A glutamate in a surface loop lies at the centre of this site on ribosomal protein uL10 from Clostridia, and our starting nanobody meets it with a tyrosine and an arginine. Every structure and binding effect here is computed, not measured.

The target sequence: MSKFQDQKKEVVAEIKNKLKDAQAFVLVDYKGISVAQDTEMRAAFRENNVEYKVYKNRLLKIALNDLGYTDFDSALVGSTAIALTKTDEINAPAKIIKEKSTAWKKLEMKCGMVEGKYFNTAECMALAAMPSRQGLITQIASLLIAPISGLARALNAVAEQKEA

The starting nanobody: QVQLQESGGGLVQAGGSLRLSCAGSGRTDLIYRMAWFRQAPGKEREFVSSIRIYSGSTVYRDSVKGRFTIARDNAANAVYLQMNSLKPEDTAVYYCAAVTFGYRGDYWGQGTQVTVSS

The predicted pose of the binder on its target:
Amino acid sequence: MSKFQDQKKEVVAEIKNKLKDAQAFVLVDYKGISVAQDTEMRAAFRENNVEYKVYKNRLLKIALNDLGYTDFDSALVGSTAIALTKTDEINAPAKIIKEKSTAWKKLEMKCGMVEGKYFNTAECMALAAMPSRQGLITQIASLLIAPISGLARALNAVAEQKEA
Amino acid sequence: QVQLQESGGGLVQAGGSLRLSCAGSGRTDLIYRMAWFRQAPGKEREFVSSIRIYSGSTVYRDSVKGRFTIARDNAANAVYLQMNSLKPEDTAVYYCAAVTFGYRGDYWGQGTQVTVSS
């Protein structure tokens, strides 16, 4: 009994340490992907320095709530996985999920976090569409009170102009 | 609940140095980013520097880059700002601030006066 409770506490502590280190993460519904698709996705995440892991929803909830997040509870139902990065490539988790979701018509982006701030589904989709830029993290880090969603949309519009 | 207390302010001649400290108490494990702001008389509060607590990543206002260094004291639950090559325009009240994971409120210290004489 106490040994089993200790194991759960260790998993929660593991999740909390990963959440503390992450510059961005996305929660995703992985229901229905095949073993081959899962293997391909995990290889893409590893290649892009994204950690992908499945945790029990209740343990994710405890870890997120312990850190003071209040916006993730409704996303923690069903088949949930987390994709995290601690690198400056803050859009890498969302980009890979969007690419695989488009190709497979599975994987559903739920929500996420960028630089400590909650991102809803639409904001994560916008982040996935942005080109990777080193300056993006600096701009987000200097915005203590501005809405991140507005910044992500503005940066995406600028990026599309330059690629044209 | 997070409480912040600054120390280390004072009077210094131009070209001199000061080190400011910000000690946190309470739920300091919830702090995502700590920052220094400053406010000169008649001016708006302006960003000086910040540090992401767990990664150590730093951001500086351009006018202080190369002169100021922000760092975390791993042993003391504190963040310090080393200010070198001080100029009269650095004269201000310096505030320590913290934001938590999820940006669920700002926490501010009381401020410490830094005065740089010519």

Numbering runs sequentially along each chain, not by an antibody scheme, and the glutamate is target E115. Each mutant is compared with the parent, the best design so far.

In what direction, if any, would F101M with G102F, both in CDR3, move binding?

Result: Sharply downward, by prediction. In the parent, binder F101 rests against target K20, L67 and Y69, while binder G102 shares a backbone hydrogen bond with target G116. The mutant has no reliable pose, perhaps because a ring cannot fit where glycine sits, though methionine may also contribute.

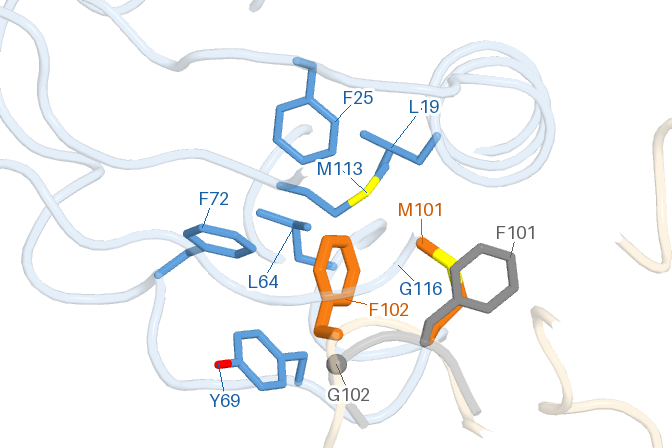
F101M and G102F near target Y69, F72 and G116, with old side chains gray, new ones orange and target residues blue. The close-ups each come from a single predicted structure, whose polar contacts are dashed; only those that persist from model to model count as bonds in the text.

Is R33L, in CDR1, favourable or unfavourable for binding?

Result: Strongly unfavourable in the model. Binder R33 forms a salt bridge with target E115, which leucine cannot do. No convincing complex emerges, suggesting that this charge pair anchors the nanobody.

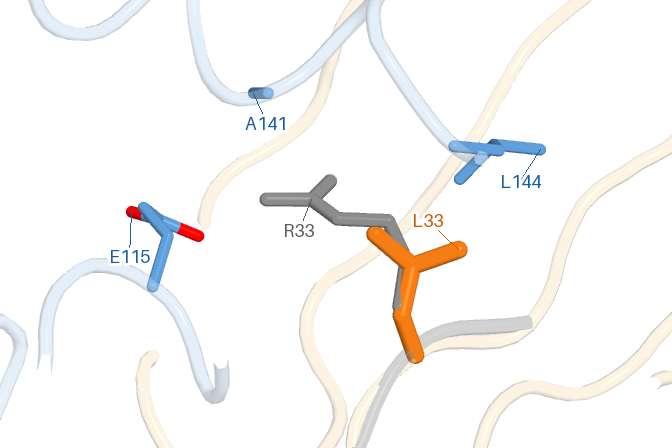
R33L laid onto the parent's pose, beside target E115, A141 and L144.

Is R27A in CDR1, with Y103F in CDR3, likely to strengthen binding?

Result: No, it is predicted to weaken it. Binder R27 and Y103 lose their hydrogen bonds to the target backbone at D66 and E115, respectively. The pose shifts, placing the phenylalanine against target K117, L144 and I145, which apparently does not compensate.

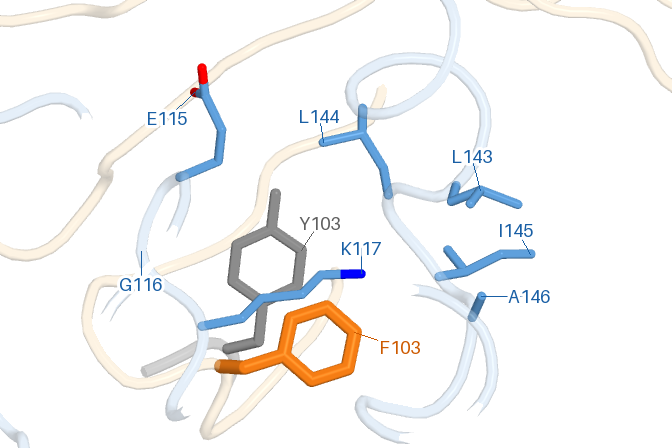
Y103F with target E115, K117, L144 and I145.

Which way, if any, would R104K in CDR3 move binding?

Result: Predicted binding stays about level, and we keep the parent. Lysine preserves the hydrogen bond to target T70 and adds a salt bridge with target D71. As the pose shifts, binder F37 reaches target I145, but binder R27 releases target D66, so gains and losses may cancel.

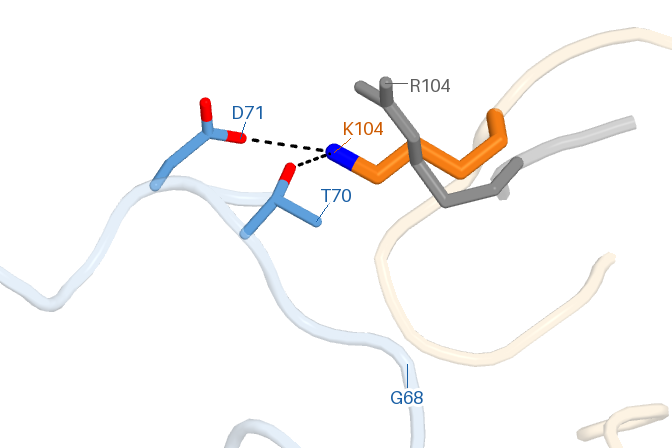
R104K beside target G68, T70 and D71.

Would D29S in CDR1, with F101L, be favourable or unfavourable?

Result: Very unfavourable, as computed. Binder D29 only grazes target K20 and L67, whereas binder F101 lies against both. The mutant cannot be placed with confidence, and we cannot separate the two substitutions.

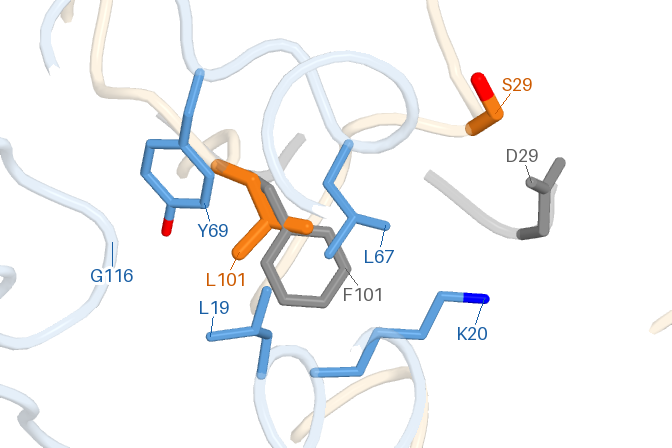
F101L and D29S near target K20, L67 and Y69.

Are Y32F and R33Y, neighbours in CDR1, likely to tighten binding?

Result: No, much weaker binding is expected. The pair removes both the hydroxyl and the positive charge that engage target E115. That plausibly explains why no dependable pose remains.

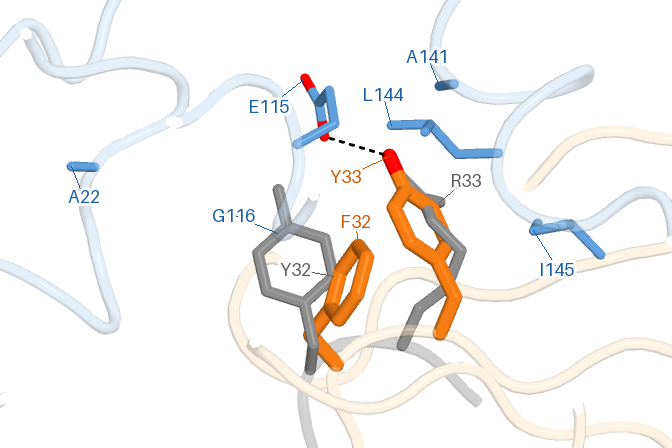
Y32F and R33Y with target E115, G116 and L144.

Where would Y54A in CDR2, with F101W, take binding?

Result: Far downward, in the prediction, with no trustworthy pose. Alanine removes a ring that leans on target K20, while tryptophan may crowd target L67 and Y69. Either could be responsible.

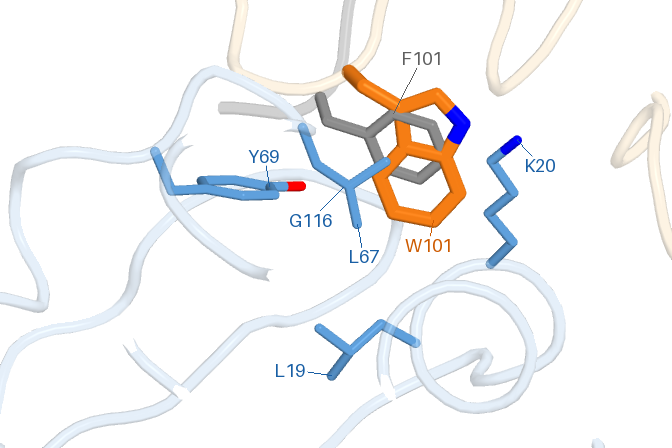
F101W among target K20, L67 and Y69.

Does Y54Q, with D106L in CDR3, favour or disfavour binding?

Result: It disfavours modelled binding. Glutamine keeps contact with target K20 and hydrogen-bonds to target D21, while leucine reaches target I145, where aspartate had no stable partner. Binder V99 and W108 also gain packing, but the shifted pose loses binder R27's bond to target D66. These contacts do not readily explain the decline.

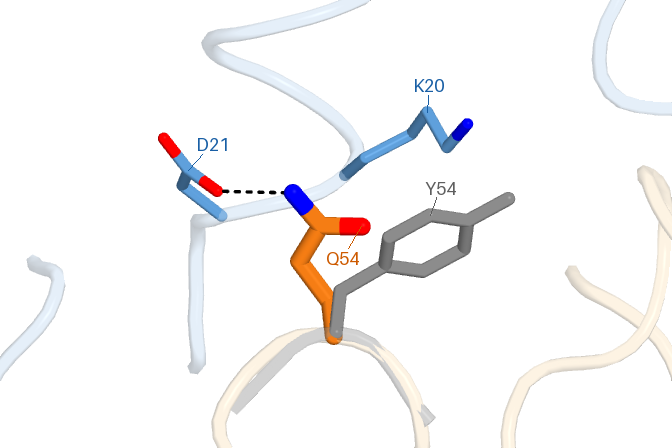
Y54Q beside target K20 and D21.

Is Y32R with G102A likely to strengthen binding?

Result: Yes, predicted binding improves, and this mutant becomes the parent. Arginine gives target E115 a second salt bridge, and alanine's methyl group settles against target G68 and Y69. The pose shifts, with binder Y103 taking over the backbone bond to target G116 and binder R27 releasing target D66. Both charge pairing and closer packing may help.

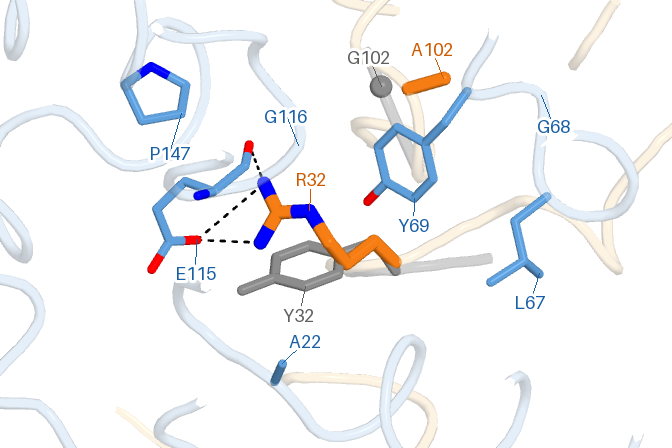
Y32R and G102A with target G68, Y69, E115 and G116.

In what direction would R32N move binding?

Result: Downward, as modelled. Short, neutral asparagine hardly reaches target E115, losing arginine's salt bridge and hydrogen bond. Binder R52 pairs with the glutamate instead, apparently an incomplete replacement.

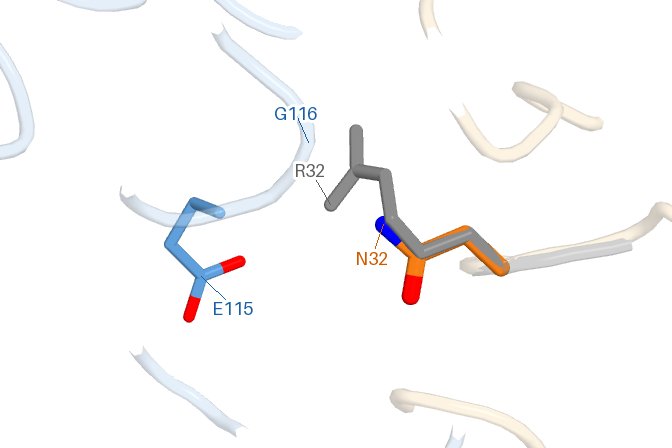
R32N near target E115 and G116, with the parent laid onto the new pose.

Is R32H with R33L favourable or unfavourable?

Result: Markedly unfavourable, by prediction. Histidine merely rests on target E115, and leucine meets target I148 in a shifted pose. Binder R52 again turns to the glutamate, leaving target D21. Losing both of the parent's salt bridges there probably outweighs the new contacts.

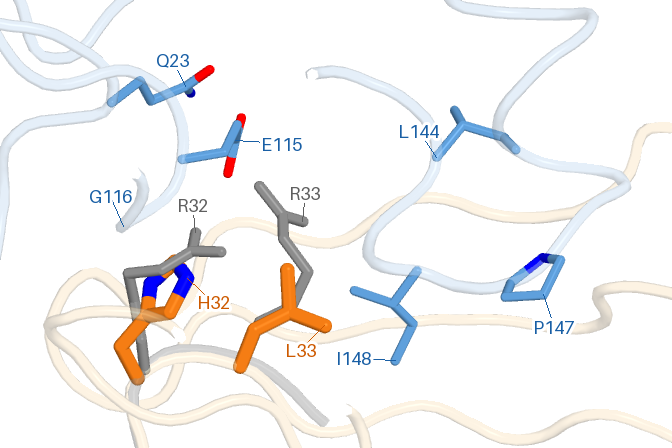
R32H and R33L with target E115, L144 and I148.

On the present parent, is R104K likely to strengthen binding?

Result: Yes, computed binding improves, and lysine is carried forward. The contacts do not tell us why: arginine hydrogen-bonds to the backbone of target G68, lysine only brushes it, and binder V59 leaves target A141. Notice that a substitution can look neutral in one parent and useful in another.

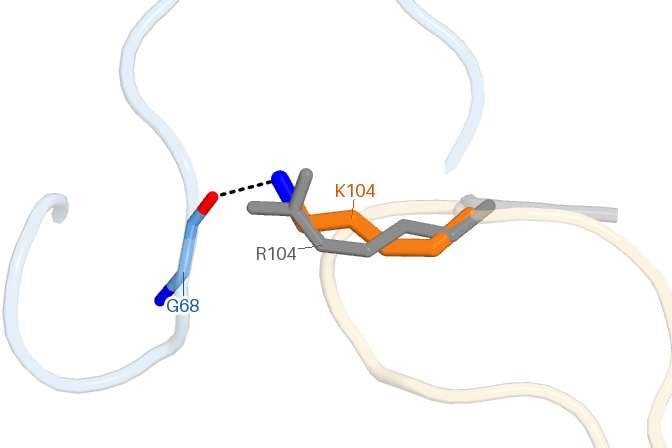
R104K beside target G68.

Which way would Y54S with A102G move binding?

Result: Steeply downward in the model. Serine scarcely touches target K20 and D21, and glycine gives up alanine's packing against target G68 and Y69. The pose moves, and binder F101 loses its backbone hydrogen bond to target Y69. Both substitutions plausibly leave gaps.

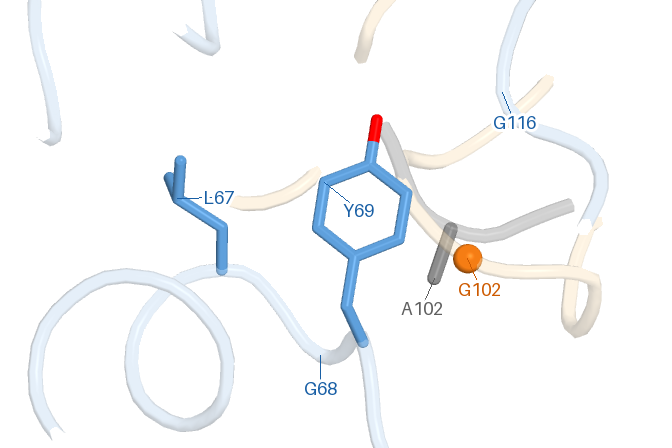
A102G near target L67, G68, Y69 and G116.

Would R33N with Y103F be favourable or unfavourable?

Result: Highly unfavourable, as predicted. Asparagine loses the salt bridge to target E115 and finds no lasting partner. In the altered pose, phenylalanine contacts target P147, I148 and A152, but its backbone no longer bonds to target G116. Again, nonpolar contact seems a poor trade for polar anchors.

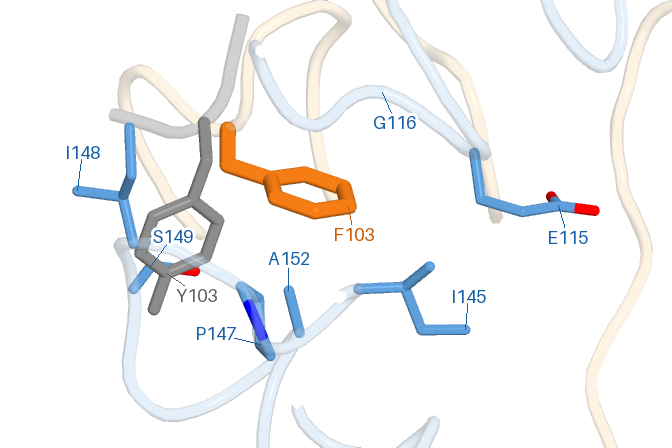
Y103F near target G116, P147, I148 and A152, with the parent laid onto the new pose.

Is L30I in CDR1, with F101L, likely to strengthen binding?

Result: Yes, the prediction improves, making this the parent. Isoleucine still touches target L67, and leucine keeps phenylalanine's contacts with target K20, L67 and Y69. Nearby, binder R27 regains target D66, and binder R32 trades its hydrogen bond to the E115 backbone for bonds to target A22 and Y69. The reshaped side chains may let their neighbours settle. Since F101L fared badly alongside D29S, its effect seems to depend on its partner substitution or the parent.

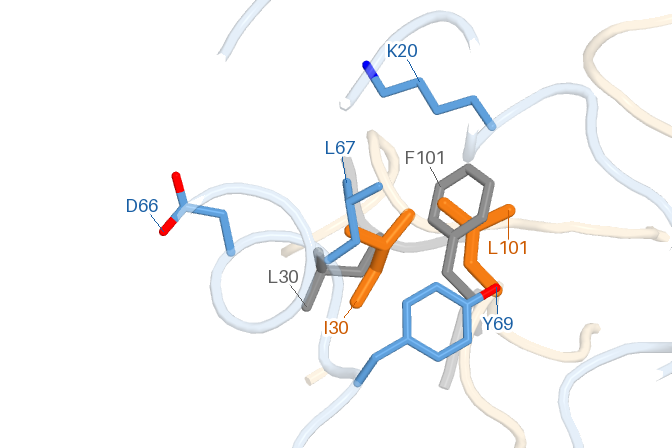
F101L and L30I with target K20, D66, L67 and Y69.

In what direction would Y103D move binding?

Result: Far downward, by computation. Tyrosine lies across target G116, K117 and I148, whereas aspartate only skims target G116 and R153, and the backbone bond disappears. The ring may hold that backbone in place. The shifted pose also brings binder D29 near the like-charged target D66.

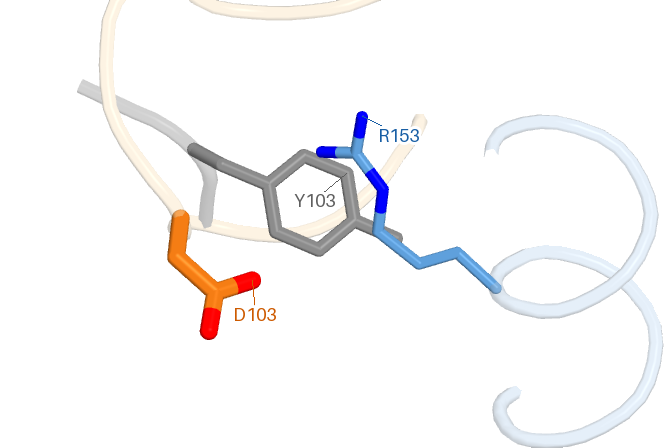
Y103D near target R153, with the parent laid onto the new pose.

Is A102L with Y103S favourable or unfavourable?

Result: Strongly unfavourable in the prediction, which yields no credible pose. Leucine may be too large for alanine's place against target G68 and Y69, while serine removes the ring that covers target K117 and I148.

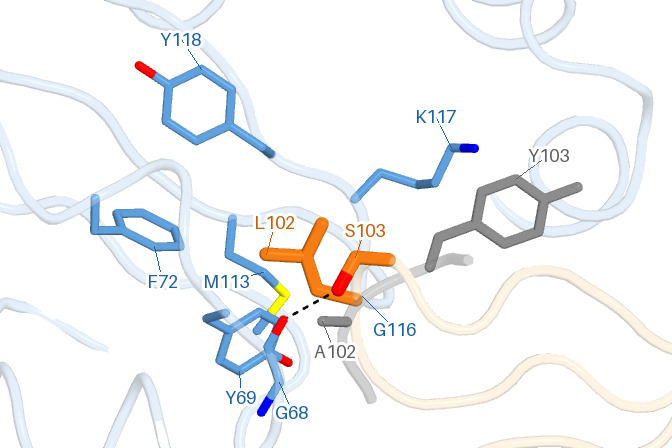
A102L and Y103S with target G68, Y69, G116 and K117.

The best design overall carries L30I, Y32R, F101L, G102A and R104K, and is predicted to bind far better than the start, with a confidently modelled interface.

Its sequence: QVQLQESGGGLVQAGGSLRLSCAGSGRTDIIRRMAWFRQAPGKEREFVSSIRIYSGSTVYRDSVKGRFTIARDNAANAVYLQMNSLKPEDTAVYYCAAVTLAYKGDYWGQGTQVTVSS

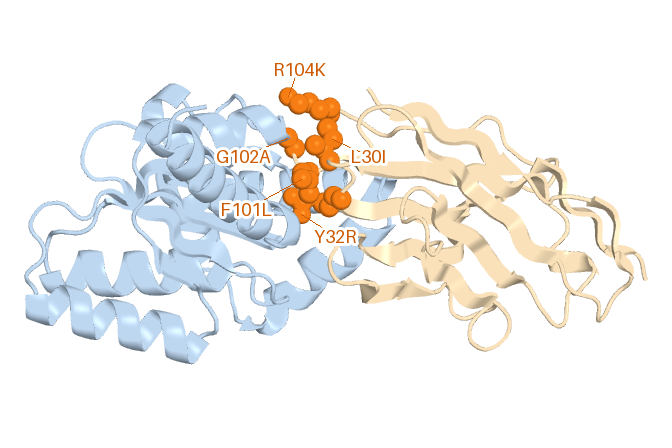
The whole final complex, with the target pale blue, the binder pale orange and side chains that differ from the start as orange spheres.

So what does this target want from a binder? The predictions favour arginines at binder positions 32 and 33, facing target E115. Against target L67, G68 and Y69, they favour modest nonpolar side chains: isoleucine at 30 together with leucine at 101, and alanine at 102. They favour tyrosine at 103, its backbone paired with target G116, and, in this setting, lysine at 104. Around that centre, binder R52 and Y54 meet target D21, while binder F37, F47, V99 and W108 cover the hydrophobic target stretch from L143 to I145.

The predictions argue against removing either arginine or replacing the tyrosine at 103. Bulk at 102 and smaller residues at 54 also look risky, though these appear only in paired substitutions. Above all, they discourage giving up salt bridges and backbone hydrogen bonds for extra hydrophobic contact.